Nanobody mutations at the surface of RelE

The target is RelE from Actinomycetes, the mRNA-degrading endonuclease of the RelBE toxin-antitoxin system.

Target sequence: MSTPEHGHDEEQRQPYTLTLRRPARRALAEELPLEAAIAVGELLSGDLLTSPRRVGKRLYPPLDHLYSARRGEYRILYEINDHTRTVTVASIRHRRDAYHT

Starting binder, a 124-residue nanobody: EVQLLESGGGEVQPGGSLRLSCAASGFTFGNYIMSWYRQAPGKQREWVSIILVIGVALYAESVKGRFTISRDNAKNTLYLQMSSLRAEDTAVYYCARLEKDRGGRPAPLDELYWGQGTLVTVKP

Predicted structure:
Amino acid sequence: MSTPEHGHDEEQRQPYTLTLRRPARRALAEELPLEAAIAVGELLSGDLLTSPRRVGKRLYPPLDHLYSARRGEYRILYEINDHTRTVTVASIRHRRDAYHT
Amino acid sequence: EVQLLESGGGEVQPGGSLRLSCAASGFTFGNYIMSWYRQAPGKQREWVSIILVIGVALYAESVKGRFTISRDNAKNTLYLQMSSLRAEDTAVYYCARLEKDRGGRPAPLDELYWGQGTLVTVKP
């Protein structure tokens, strides 16, 4: 029996795999207060990987390859790759510091 | 039944190294945030290090650059590699699991399941 197309993601409900880029890893390990790092880490290991599009919102062009989610006072910027089923977290910044040059 | 059993403590000279282990059983180890705390004689128990489910490690300022927390989920074991030890590192070291609330989320840091402790003595 042939499988006609890219399959049955909706039937399998596989969580995504997480990748942290260096700025995001550094923020969790060194910059966020402990309780905030725990809360953000929970999001990254849980709902972000099961429902990445529901947890955050897609940004407008030219940044429309990115999504933004919030936990507490922090904003998480990430990319979603459905072919590899990978969520890549690019940065974690305090909401007042996010998007500063 | 949940059990956390620390080992690897002992006496060491200043500047020396020790590796602590915490054997975990009775729960799905990889699903929990794990931590190390320590208590010196006459002092309150203090946080040393924590490792998140995603593998990111955080450290108290007093131990950054000297201590390394790690976990091996296949062996249900938490580790603390300690180096450049100082007299002020003398304490009983406790492995601790952060509890989860009824929704499965991490509880506040004051709700911890504790191990029995292992003594580290850094000689003068």
């Amino acid at each position: 029996m042939s499988t006609p197309e890219h399959g049955h993601d909706e039937e399998q409900r596989q969580p995504y795999t997480l990748t942290l880029r260096r700025p995001a890893r550094r923020a969790l390990a060194e910059e966020l207060p402990l309780e905030a790092a725990i809360a953000v880490g929970e999001l990254l290991s849980g709902d972000l990987l099961t429902s990445p599009r529901r947890v955050g919102k897609r940004l407008y062009p030219p940044l429309d390859h990115l999504y933004s989610a919030r936990r507490g006072e922090y904003r998480i910027l990430y990319e979603i790759n459905d072919h590899t089923r990978t969520v890549t977290v690019a940065s974690i910044r305090h909401r007042r510091d996010a998007y500063h040059t | 039944e949940v059990q956390l059993l620390e080992s690897g403590g002992g006496e060491v000279q200043p500047g020396g190294s020790l590796r602590l282990s915490c054997a975990a059983s009775g729960f799905t180890f990889g699903n929990y945030i794990m931590s190390w705390y320590r208590q010196a004689p006459g002092k309150q128990r203090e946080w040393v290090s924590i490792i998140l489910v995603i593998g990111v490690a955080l450290y108290a300022e007093s131990v950054k650059g000297r201590f390394t927390i790690s976990r091996d989920n296949a062996k249900n074991t938490l580790y603390l590699q300690m180096s450049s030890l100082r007299a002020e590192d003398t304490a009983v070291y406790y492995c601790a699991r952060l509890e989860k609330d009824r929704g499965g989320r991490p509880a506040p840091l004051d709700e911890l399941y504790w191990g029995q402790g292992t003594l580290v003595t850094v000689k003068p």

Residues are numbered sequentially along each chain, not by an antibody scheme. The site on RelE is mostly helical, including Leu28, Ala29, Leu34, Ile38, Glu42, Leu44 and Ser45, with strand residues Leu18 and Leu20 alongside.

All structures and binding changes here are computed, not measured. Each candidate adds one mutation to the parent, the best nanobody so far, and only improvements are carried forward.

Problem: What does I54P, in CDR2, do to the strength of the complex?

Solution: It is predicted to weaken it. Ile54 rests against the target's Leu18, Leu44 and Ser45. Proline keeps Leu18 and reaches Leu20 but gives up the other two, suggesting that its short ring cannot span strand and helix.

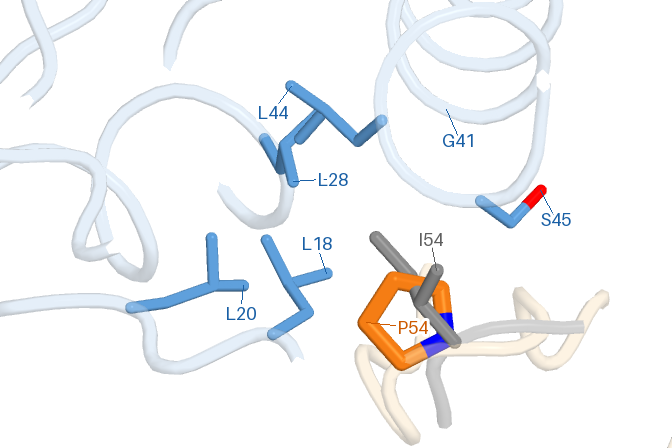
I54P, with the old side chain in gray, the new in orange, and target residues including Leu18, Leu20, Leu44 and Ser45 in blue. Dashes in these pictures mark polar contacts in a single prediction; the text counts only contacts that most of the models share.

Problem: Can the I54G candidate out-bind the parent?

Solution: No, it is predicted to fall far short. No reliable pose emerges, but glycine removes the side chain that meets the target's Leu18, Leu44 and Ser45, and it may also loosen the loop.

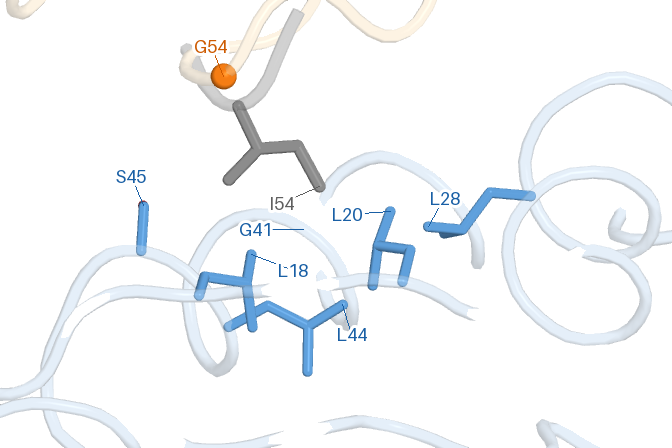
I54G laid onto the parent's pose, near target Leu18, Leu44 and Ser45.

Problem: Does L52K, in CDR2, reduce affinity for the target?

Solution: Yes, predicted affinity drops sharply. Leu52 lies against the target's Ile38, whereas the lysine candidate cannot be placed with confidence. The cost of burying a charge on a hydrophobic surface is a likely cause.

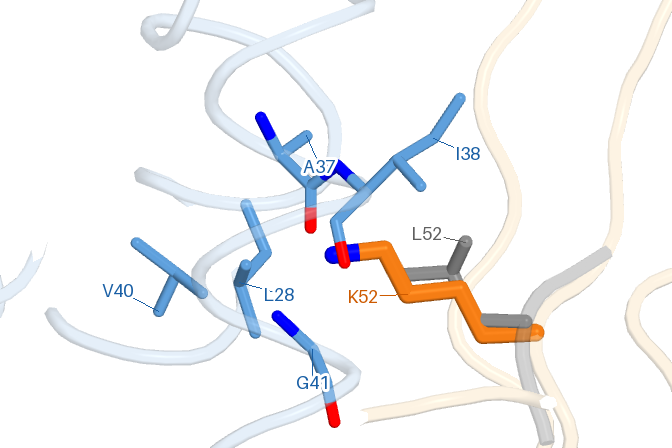
L52K laid onto the parent's pose, near target Leu28, Ala37 and Ile38.

Problem: The L52D candidate is claimed to bind better than the parent. Agree or disagree?

Solution: Disagree; modelled binding is far worse, and the pose is again uncertain. Since both charges fare badly, position 52 probably needs a nonpolar side chain to face the target's Ile38.

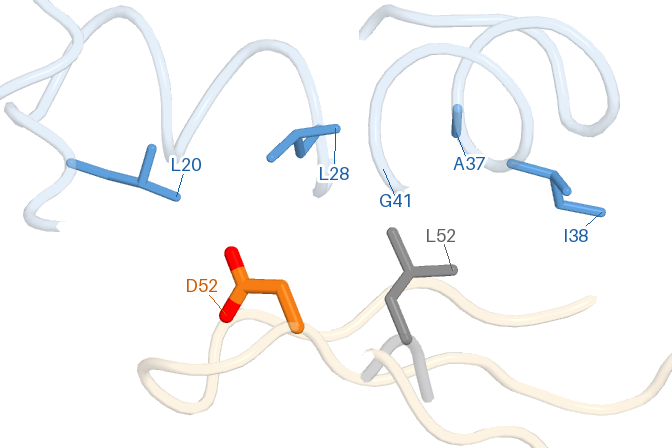
L52D beside target Leu28, Ala37, Ile38 and Gly41.

Problem: Is P108S, in CDR3, a favorable change for binding?

Solution: Yes, it is predicted to be favorable, and this candidate becomes the parent. Neither residue touches RelE consistently. Elsewhere, the binder's Ile33 gains contact with target Glu42, while its Pro106 leaves target Ile38. Removing proline's backbone constraint may let the loop settle differently, though the contacts do not establish this.

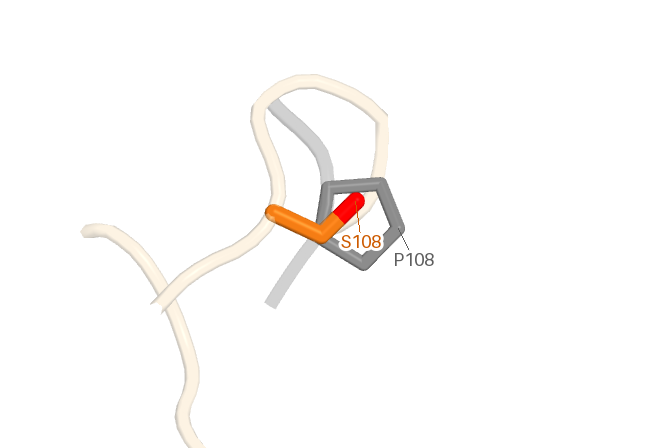
P108S, with no target residue close enough to draw.

Problem: Would the A57Y candidate bind less well than the parent?

Solution: Yes, it is expected to bind less well. At this CDR2 position, alanine and tyrosine both merely graze the target's Ala29. The binder's Ile50 trades target Ile38 for Leu34, and its Ala107 meets target Glu42. The ring may disturb nearby packing while adding little of its own.

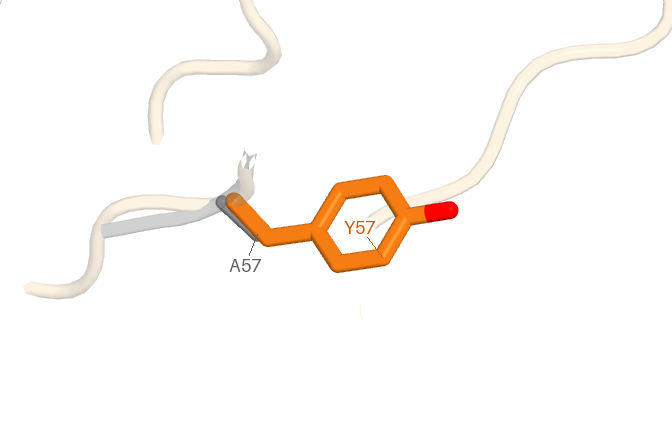
A57Y, with no target residue within drawing range.

Problem: What does I54Y do to the strength of the complex?

Solution: It greatly weakens the modelled complex. No dependable pose replaces isoleucine's fit against target Leu18, Leu44 and Ser45. A bulky ring with a polar hydroxyl is plausibly hard to accommodate among these leucines.

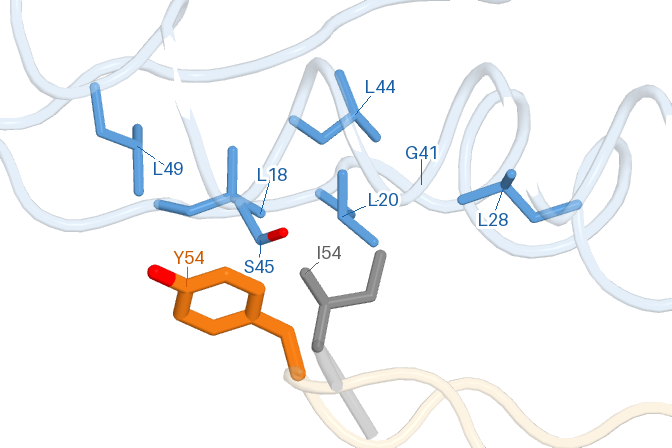
I54Y among target Leu18, Leu20, Leu44, Ser45 and Leu49.

Problem: Can the A57W candidate out-bind the parent?

Solution: No, its predicted binding falls short. Like alanine, tryptophan only brushes the target's Ala29. The binder gains a backbone hydrogen bond from Gly55 to target Arg25, and its Ile50 and Leu98 pick up target Leu34 and Ile38, respectively. These gains leave the decline unexplained.

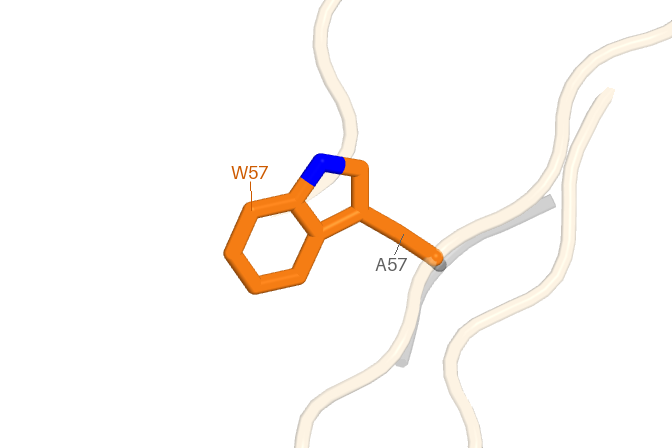
A57W, with no target residue near enough to show.

Problem: Does I54L reduce affinity for the target?

Solution: Yes, it reduces computed affinity. Leucine retains the target's Leu18, Leu44 and Ser45 and adds Leu28 and Gly41, so lost contact is not the explanation. The two side chains are isomers, which suggests that isoleucine's branch near the backbone fits better.

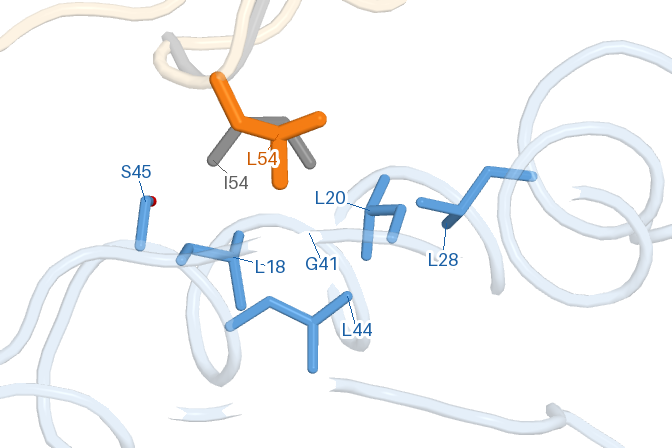
I54L with target Leu18, Leu28, Gly41, Leu44 and Ser45.

Problem: The L58I candidate, altered in CDR2, is claimed to bind better than the parent. Agree or disagree?

Solution: Agree; it is predicted to bind better and becomes the parent, retaining P108S. Leu58 touches the target's Ala29, whereas Ile58 leans on its Leu34. The binder's Leu109 also gains target Glu35. Moving the branch apparently improves the hydrophobic fit without adding bulk.

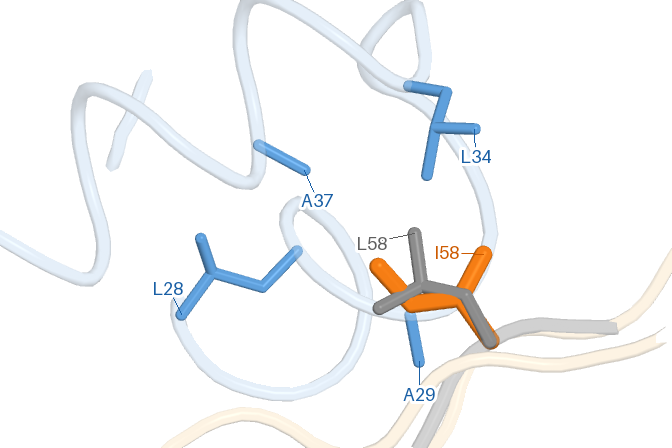
L58I beside target Leu28, Ala29, Leu34 and Ala37.

Problem: Is I54F a favorable change for binding?

Solution: No, the prediction is unfavorable. Phenylalanine keeps isoleucine's partners and adds target Leu20, Leu28 and Gly41, but the binder's Leu52 loses target Ile38. The ring may make room for itself at a neighbor's expense.

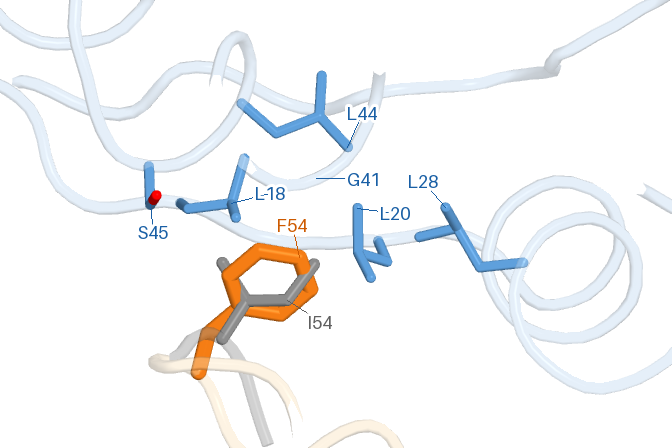
I54F among target Leu18, Leu20, Leu28, Gly41, Leu44 and Ser45.

Problem: Would the I33L candidate, altered in CDR1, bind less well than the parent?

Solution: Yes, modelled binding is weaker. Both isoleucine and leucine sit against the target's Glu42, so the contacts do not account for the difference.

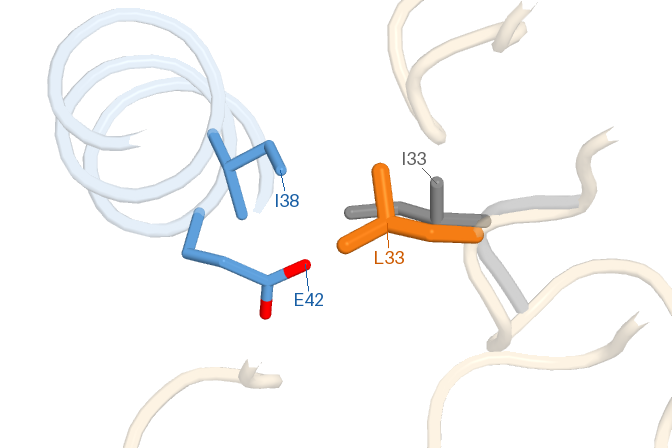
I33L near target Ile38 and Glu42.

Problem: What does L98A, in CDR3, do to the strength of the complex?

Solution: It is predicted to weaken it. Leu98 reaches the target's Ile38, while alanine makes no lasting contact. The binder's Leu109 also loses target Leu34 and Glu35, hinting that Leu98 helps position the rest of the loop.

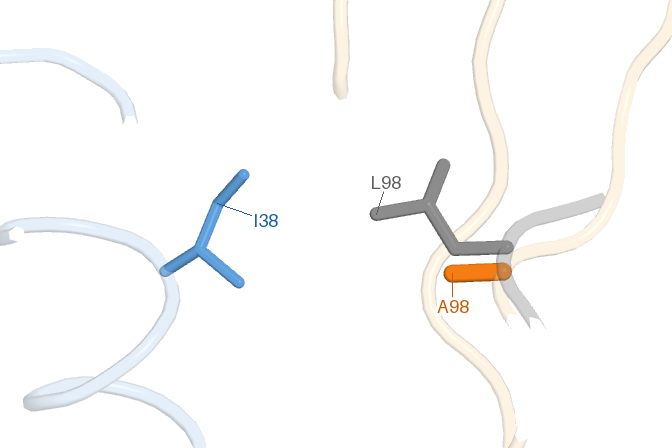
L98A beside target Ile38.

Problem: Can the D101G candidate, altered in CDR3, out-bind the parent?

Solution: Yes, it is predicted to, and D101G joins P108S/L58I in the parent. Asp101 has no stable target contact, but Gly101 forms a backbone hydrogen bond to the target's Glu42. The binder's Ala107 does likewise, while its Ile33 loses that partner. Removing a negative charge and freeing the backbone may both help the loop approach the glutamate.

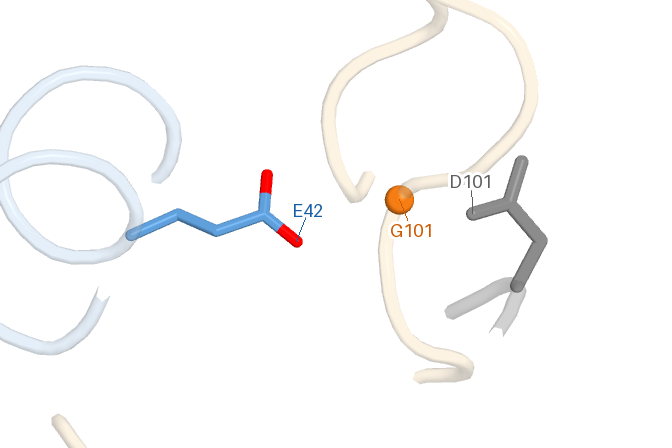
D101G near target Glu42, with the old binder laid onto the new pose.

Problem: Does V53Y, in CDR2, reduce affinity for the target?

Solution: Yes, it greatly reduces predicted affinity. Valine and tyrosine both contact the target's Ser45. The ring may be too large here, but the contacts alone do not explain the loss.

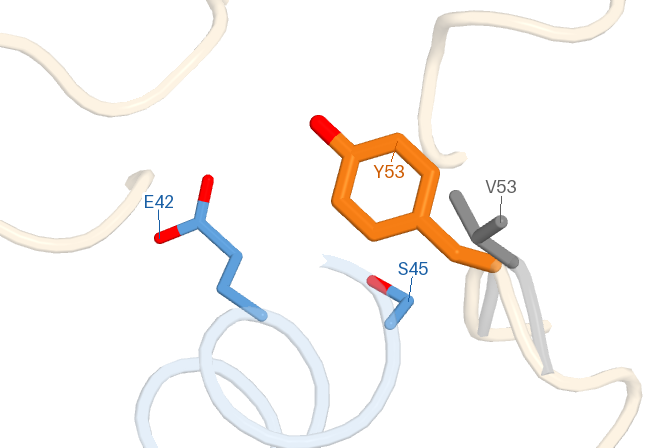
V53Y beside target Glu42 and Ser45.

Problem: The L98W candidate is claimed to bind better than the parent. Agree or disagree?

Solution: Disagree; computed binding is far worse. Tryptophan still touches the target's Ile38, but the binder's Ala107 loses its hydrogen bond to target Glu42, and its Leu109 leaves target Leu34 and Ile38. The large ring probably displaces CDR3. With alanine also worse, an intermediate size seems to suit position 98.

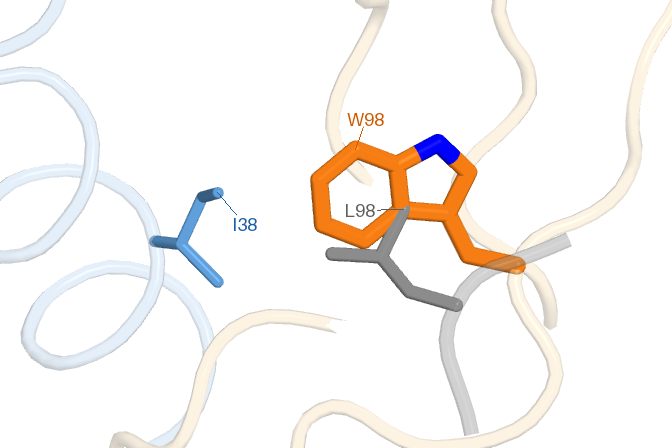
L98W beside target Ile38.

The best design is P108S/L58I/D101G, which has a confidently modelled interface and is predicted to bind far better than the start.

Final sequence: EVQLLESGGGEVQPGGSLRLSCAASGFTFGNYIMSWYRQAPGKQREWVSIILVIGVAIYAESVKGRFTISRDNAKNTLYLQMSSLRAEDTAVYYCARLEKGRGGRPASLDELYWGQGTLVTVKP

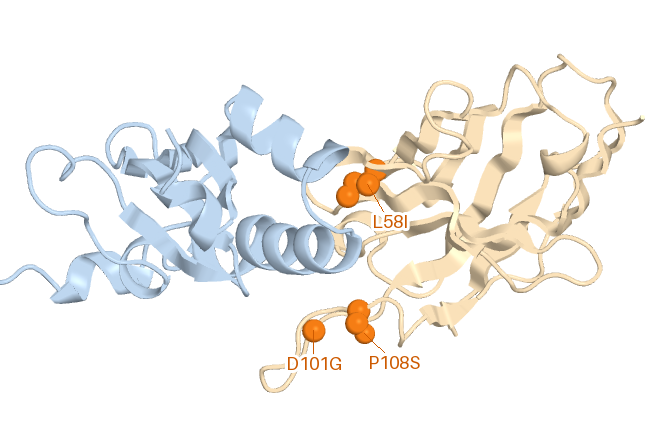
The final complex, with the target in pale blue, the binder in pale orange and the P108S/L58I/D101G changes as orange spheres.

The predictions favor a binder that covers RelE's hydrophobic surface with medium-sized aliphatic side chains. In CDR2, Ile50 and Leu52 meet target Ile38, Val53 meets target Ser45, and Ile54 spans target Leu18, Leu44 and Ser45. The binder's Val56 and Ile58 cover target Leu28 and Ala29, and Ile58 shares target Leu34 with framework Trp47. From CDR3, Leu98 and Leu109 converge on target Ile38. Shape matters, since isoleucine is preferred to leucine at binder positions 33, 54 and 58.

The predictions also favor serine over proline at binder position 108, and glycine at 101, whose backbone joins that of Ala107 in hydrogen bonding to target Glu42. They argue against charge at 52, against proline, glycine or aromatic rings at 54, against large rings at 53 and 57, and against a much smaller or larger side chain at 98.